Designing a minibinder against an IrrE N-terminal-like domain

How can a small helical protein recognize a surface where greasy and charged side chains lie close together? Covering nonpolar groups releases ordered water, but covering a charge is costly unless it finds a partner. The IrrE N-terminal-like domain-containing protein from the Patescibacteria group poses this problem at a site made mostly of strands and loops.

Target sequence: MGEANFSRCETLASDLLVKYGVTEPVVNVFQIAKGEGLELRFIKMPEKLQSVAGFLDIDKKIIFINNDDPTNRQTFTIAHELGHFKLDHKPEEYSVLLRHTTFNGNYTPVEQEANCFAANILVPKKMAEEIIDKYKITKDDIDLLAKMFGVSNEMMAFRAKRLNLWKTT

Starting binder, 72 residues: EEELSIFKELKEDYNKEELIDLAYFASKMLEYFGTNGDDDDDDEEFIIALAAYLSFLFEYFGDDLIKFILNR

Here is the predicted structure of the unmutated complex.
């Protein structure tokens, strides 16, 4: 088990955006996942399973998604599981995606890669920079940017910091 | 003997197709943990919940559940 390869995550996410001709937000990972041969199944999770956000059955090419999650969380779930699929992660290396609990341990390199892939496909650097420039979006409007990309405020805040989208003035 | 609140949830809030989808999901999750988990990484409470839901669904649908799962 090696260290996480974030450059590979970036390259594979970019390649999918090119393959599907995606140049503007919102990135429709629902359609991209289907195009890559994955079936999406939305499960109404009972109370004891409500912490489940999603799960990839790679052998059957099925992404299971918590039906009761809001669309922006479902979007991240699909992008994350698509990441495991495109990165050729082995079934024994990844686990069920949980919303708020650690499922026996913290983020492994494999899970870090899936998260990195999801961030890159949902909020691509070039696309974010172009939208910010086109509409003159400031850091005070980060919630608007999150809405334009169909992601949570928390995810956009993390992504903007990682990408240094608003250099200090 | 007693009806747990979680089984009441399935009886009252789920239609037939939702129950079959849940059974399919629970069976796949248990298969995955049985095949791909290791001793130190499994959440036993989560696995117990999956088994309990699946056991309820086998009691609810009887032998027909296997047919429903295989046709998914």
């Amino acid at each position: 088990m090696g260290e996480a390869n974030f450059s590979r995550c970036e390259t594979l996410a970019s390649d999918l955006l090119v393959k599907y001709g995606v140049t503007e937000p919102v990135v429709n990972v629902f359609q991209i996942a289907k195009g890559e041969g994955l079936e999406l199944r939305f499960i109404k999770m009972p109370e004891k399973l409500q912490s489940v956000a999603g799960f990839l059955d790679i052998d059957k090419k099925i992404i299971f998604i918590n039906n009761d999650d809001p669309t922006n969380r479902q979007t991240f779930t699909i992008a994350h599981e698509l990441g495991h699929f495109k990165l050729d992660h082995k079934p024994e290396e990844y686990s069920v995606l949980l919303r708020h609990t650690t499922f026996n341990g913290n983020y492994t390199p494999v899970e870090q890669e899936a998260n990195c892939f999801a961030a890159n496909i949902l909020v691509p650097k070039k696309m974010a920079e172009e939208i910010i420039d086109k509409y003159k979006i400031t850091k005070d409007d980060i919630d608007l940017l999150a809405k334009m990309f169909g992601v949570s405020n928390e995810m956009m805040a993390f992504r903007a910091k990682r990408l240094n989208l608003w250099k200090t003035t | 003997e007693e009806e747990l609140s979680i089984f009441k949830e399935l009886k009252e809030d789920y239609n037939k197709e939702e129950l079959i989808d849940l059974a399919y999901f629970a069976s796949k999750m248990l298969e995955y943990f049985g095949t791909n988990g290791d001793d130190d990484d499994d959440d036993e409470e989560f696995i117990i919940a999956l088994a309990a839901y699946l056991s309820f669904l086998f009691e609810y649908f009887g032998d027909d559940l296997i047919k429903f799962i295989l046709n998914r």

Every structure and every effect on binding here is a computed prediction, not a measurement. Edits are always to the binder, and each set is made on the working design, the best so far.

1. With Lys28Arg and Tyr53Ile, predicted binding stays about the same, so the starting binder remains the working design. On helix 2, Lys28 sits near the like charge of target Lys60, whereas arginine forms a salt bridge with target Asp57. On helix 3, Tyr53 lies against target Pro46, Lys48 and Leu49 and hydrogen-bonds to the Lys48 backbone, while isoleucine reaches only Leu49. A gain and a loss may be cancelling.

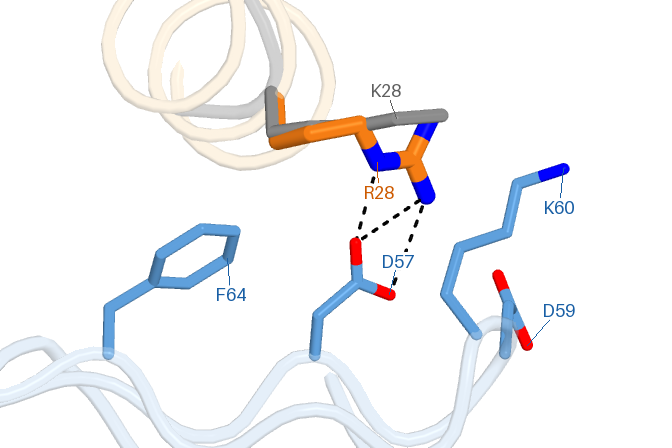
Lys28Arg, with the old side chain gray, the new one orange, and target Asp57, Asp59, Lys60 and Phe64 blue. The close-ups each come from a single predicted structure, whose polar contacts are dashed; the text goes by what most predictions agree on, which may be fewer bonds.

2. From what the model says, Phe25Trp, Met29Trp and Asp41Leu likely diminish binding greatly, and they are dropped. In the working design, Phe25 nestles against target Ile43, Met45 and Phe64, Met29 meets target Phe55 and Val96, and Asp41 has no lasting partner. The variant cannot be placed reliably, so its contacts are unknown. Two tryptophans on one face of helix 2 may be too bulky.

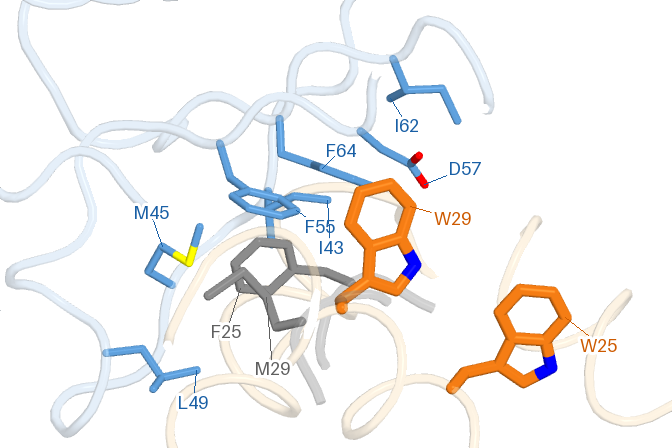
Phe25Trp and Met29Trp laid onto the earlier design's pose, near target Ile43, Met45, Phe55 and Phe64.

3. Ile6Leu, Tyr32Phe and Phe33Tyr yield a binder predicted to be tighter, which becomes the working design. Without its hydroxyl, residue 32 keeps target Phe55 and Tyr94 and adds Pro91 and Val96. Tyr33 rests on target Val96, which phenylalanine only grazes, and residue 6 stays against target Lys48. Fuller coverage of this largely nonpolar patch is a plausible cause, though no edit is tested alone.

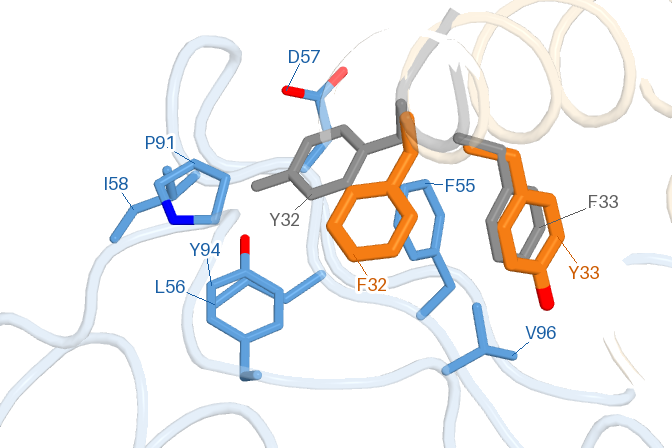
Tyr32Phe and Phe33Tyr with target Phe55, Pro91, Tyr94 and Val96.

4. Per the model, binding after Tyr14Phe and Asn36Ser moves downward, and neither edit is kept. In the loop after helix 1, the ring of residue 14 still lies on target Lys44 and Pro46, but its hydrogen bond to the Lys44 backbone disappears. Asn36 contacts target Pro91 and Glu92, while the shorter serine only brushes Glu92. Either loss could account for the decline.

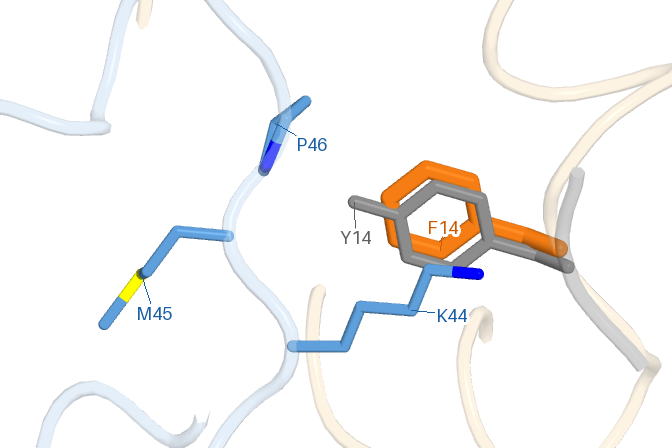
Tyr14Phe beside target Lys44, Met45 and Pro46.

5. The variant with Phe32Tyr and Asn36Gly has lower predicted affinity than the working design and is set aside. Tyr32 gains a hydrogen bond to target Asp57 but leaves Tyr94 and Val96, and Gly36 gives up target Pro91 and Glu92. A new hydrogen bond has to compete with water, and here it apparently fails to repay the lost packing. Glycine may also loosen the helix.

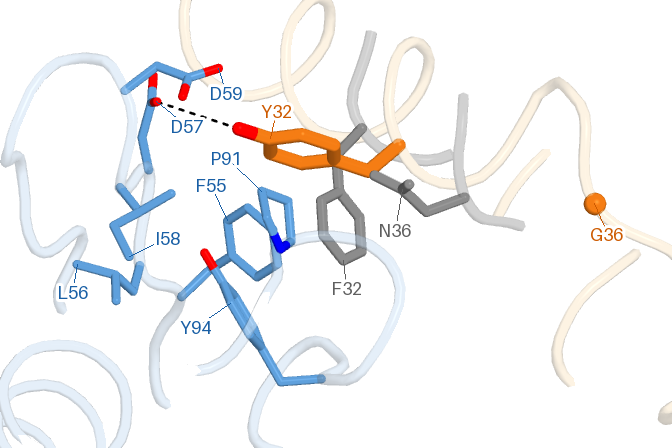
Phe32Tyr and Asn36Gly with target Phe55, Asp57, Pro91 and Tyr94.

6. With Met29Leu, Asn36Val and Tyr53Lys, predicted binding goes down sharply, and the working design stands. Leu29 still meets target Val96, but Val36 scarcely reaches target Glu92. Lys53 loses all of the tyrosine's hold on the target loop around Lys48, including the backbone hydrogen bond. Placing a positive charge near that lysine in exchange for a ring is a likely contributor.

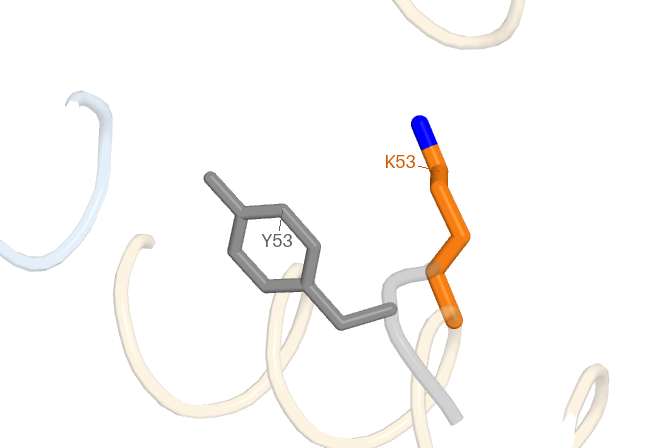
Tyr53Lys, with the old binder laid onto the new pose and no target residue close enough to draw.

7. The model suggests that Leu6Ile and Phe25His greatly weaken binding, so both are discarded. No dependable pose emerges. Isoleucine at position 6 already sits against target Lys48 in the starting binder, so suspicion falls on His25. A smaller, polar ring probably suits target Ile43, Met45, Phe55 and Phe64 less well than the phenylalanine that contacts them.

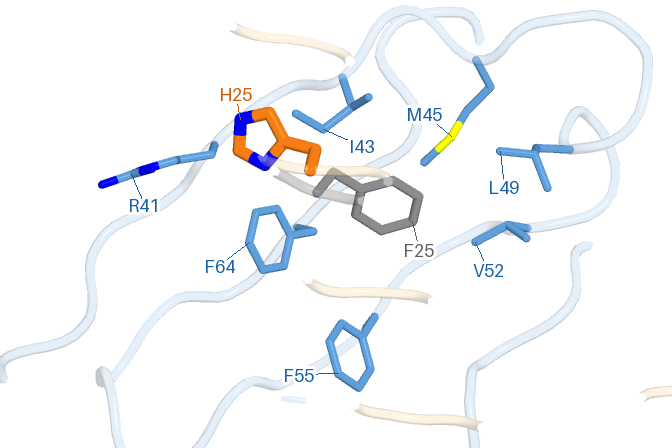
Phe25His laid onto the earlier design's pose, among target Ile43, Met45, Phe55 and Phe64.

8. Tyr14Thr and Phe32His give a binder expected to be far looser than the working design, and they are not retained. Thr14 loses the backbone hydrogen bond to target Lys44 and the contact with Pro46. His32 holds only target Phe55, letting go of Pro91, Tyr94 and Val96. Thinning the aromatic packing in two separate regions may explain the size of the drop.

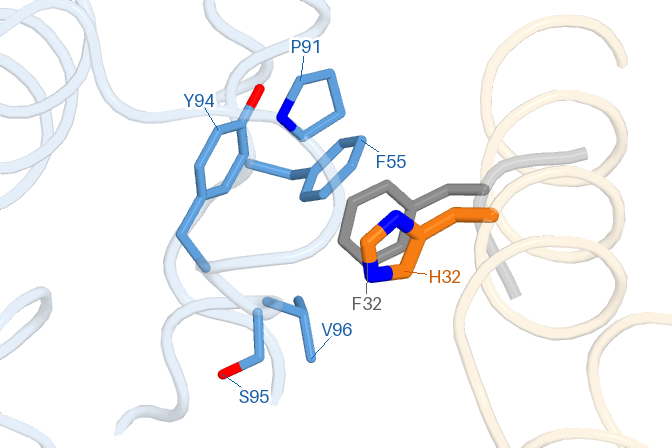
Phe32His with target Phe55, Pro91, Tyr94 and Val96.

9. After Leu10Thr and Leu22Ile, modelled binding moves steeply downward, and the edits are dropped. Thr10 loses a marginal contact with target Pro46, while residue 22 still touches that proline. Elsewhere, binder Leu6 and Glu9 come away from target Lys48 and Pro46. The contacts at the edited positions explain little, but both new residues are beta-branched and could unsettle their helices.

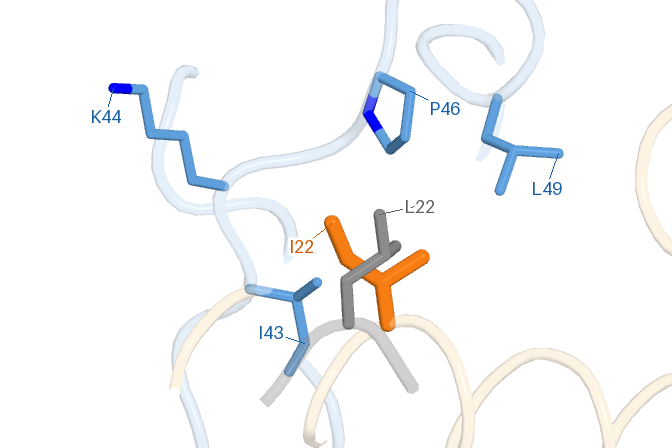
Leu22Ile near target Ile43, Lys44, Pro46 and Leu49.

10. For Leu10His with Glu18Lys, computed affinity is much lower, leaving the working design unchanged. Glu18 forms a salt bridge with target Lys44, and Leu10 lies at the fringe of target Pro46. The variant has no trustworthy placement, but the charge reversal would be expected to repel Lys44, and histidine may disturb the binder's own packing.

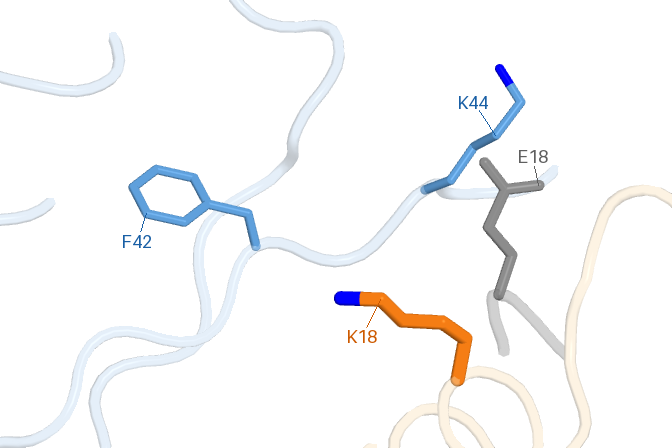
Glu18Lys with target Phe42 and Lys44.

11. With Glu2Lys, Leu22Glu and Ala49Gly, predicted binding falls a long way, and none is carried forward. Before the edits, Leu22 covers target Pro46, Ala49 touches target Lys48, and Glu2 has no stable contact. Afterwards the pose is uncertain. Burying a carboxylate against proline is probably costly, and glycine may weaken helix 3.

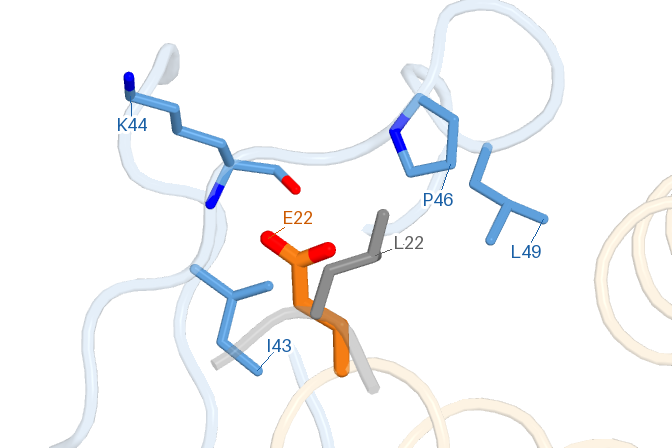
Leu22Glu near target Ile43, Lys44, Pro46 and Leu49.

12. According to the model, Glu2His and Phe25Met likely diminish binding, so the working design stays. Residue 2 has no steady partner in either form. Met25 keeps target Ile43, Met45 and Phe64 but misses Phe55. A flexible nonpolar chain seems able to occupy this patch, though less well than a flat, rigid phenyl ring.

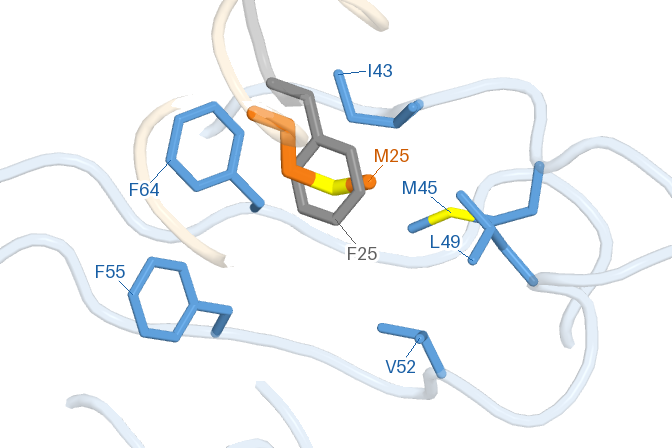
Phe25Met among target Ile43, Met45, Phe55 and Phe64.

13. Asp39Ser and Phe46Leu produce a binder modelled as tighter, and it becomes the working design. On helix 3, residue 46 keeps target Val52 and trades Leu98 for Leu49, while binder Asn36 gains a hydrogen bond to the backbone of target Pro91. Loop residue 39 makes no lasting contact before or after. Leucine may fit better, or serine may help indirectly, and this design cannot separate the two.

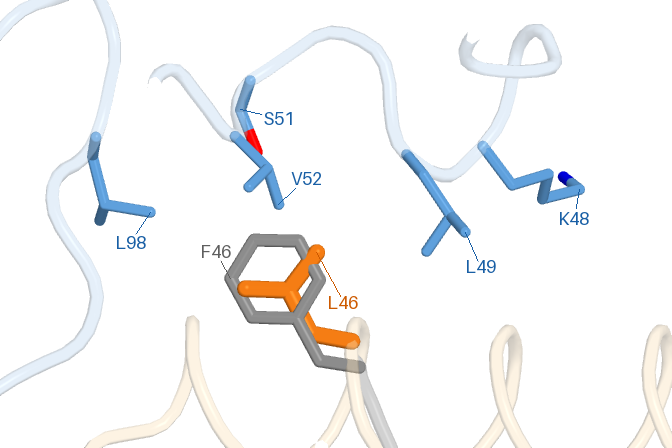
Phe46Leu with target Leu49, Val52 and Leu98.

14. Per the model, binding after Asp21Val and Tyr24Gln moves far downward, and both edits are discarded. Tyr24 spreads across target Arg41, Ile62 and Phe64 on the strands, whereas glutamine only skims Arg41. Val21, like the aspartate, hardly engages target Ile43. Losing the broad aromatic face is the likelier cause.

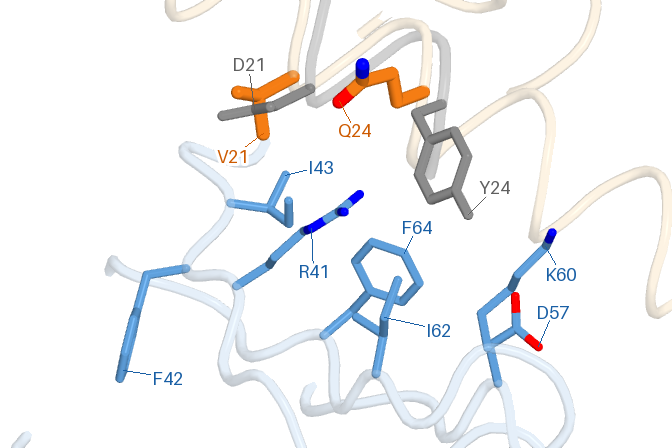
Tyr24Gln and Asp21Val with target Arg41, Ile43, Ile62 and Phe64.

15. The variant with Asp13Asn and Lys28Arg has higher predicted affinity, and both edits are kept. Residue 13 retains its backbone hydrogen bond to target Lys44. Where Lys28 makes only glancing contacts, Arg28 forms a salt bridge with target Asp57 and lies along Lys60 and Phe64. The same bridge appears in design 1, where Tyr53Ile may have masked a benefit, although a contribution from Asn13 cannot be excluded here.

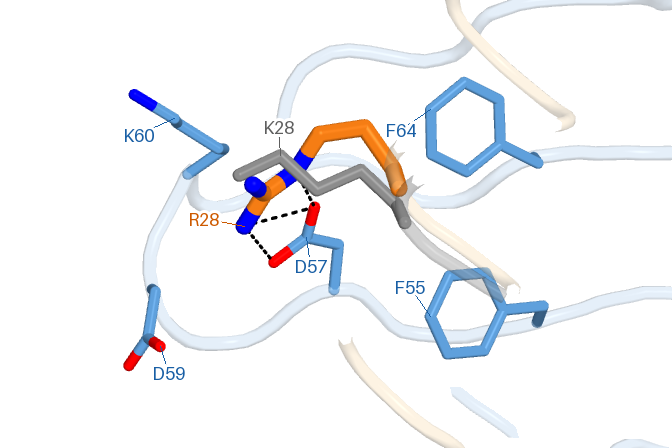
Lys28Arg with target Phe55, Asp57, Lys60 and Phe64.

The best design overall is design 15, predicted to bind far better than the start. It carries Ile6Leu, Asp13Asn, Lys28Arg, Tyr32Phe, Phe33Tyr, Asp39Ser and Phe46Leu.

Final sequence: EEELSLFKELKENYNKEELIDLAYFASRMLEFYGTNGDSDDDDEELIIALAAYLSFLFEYFGDDLIKFILNR

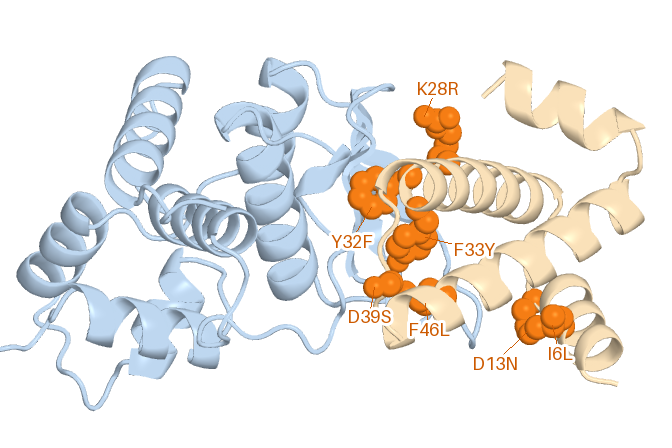
The final complex, with the target pale blue, the binder pale orange, and side chains that differ from the start as orange spheres.

The predictions favor a binder whose helix 2 presents aromatic rings: Tyr24 against target Arg41, Ile62 and Phe64, Phe25 against target Ile43, Met45 and Phe64, and Phe32 against target Phe55, Pro91, Tyr94 and Val96. Binder Tyr14, Leu22 and Tyr53 surround target Pro46, with both tyrosines hydrogen-bonding to the target backbone, and binder Leu46 offers an aliphatic contact to target Val52. Charges are favored where they have partners, as binder Glu18 has in target Lys44 and binder Arg28 in target Asp57.

Because the edits come in groups, the warnings about single positions are inferences. The predictions disfavor polar, oversized or flexible replacements for Phe25, polar rings at 32, loss of the tyrosines at 14, 24 and 53, charge or beta-branching at 22, and a positive charge at 18. Designs that replace Leu10 or Asn36 also fare worse, so both are safer left in place.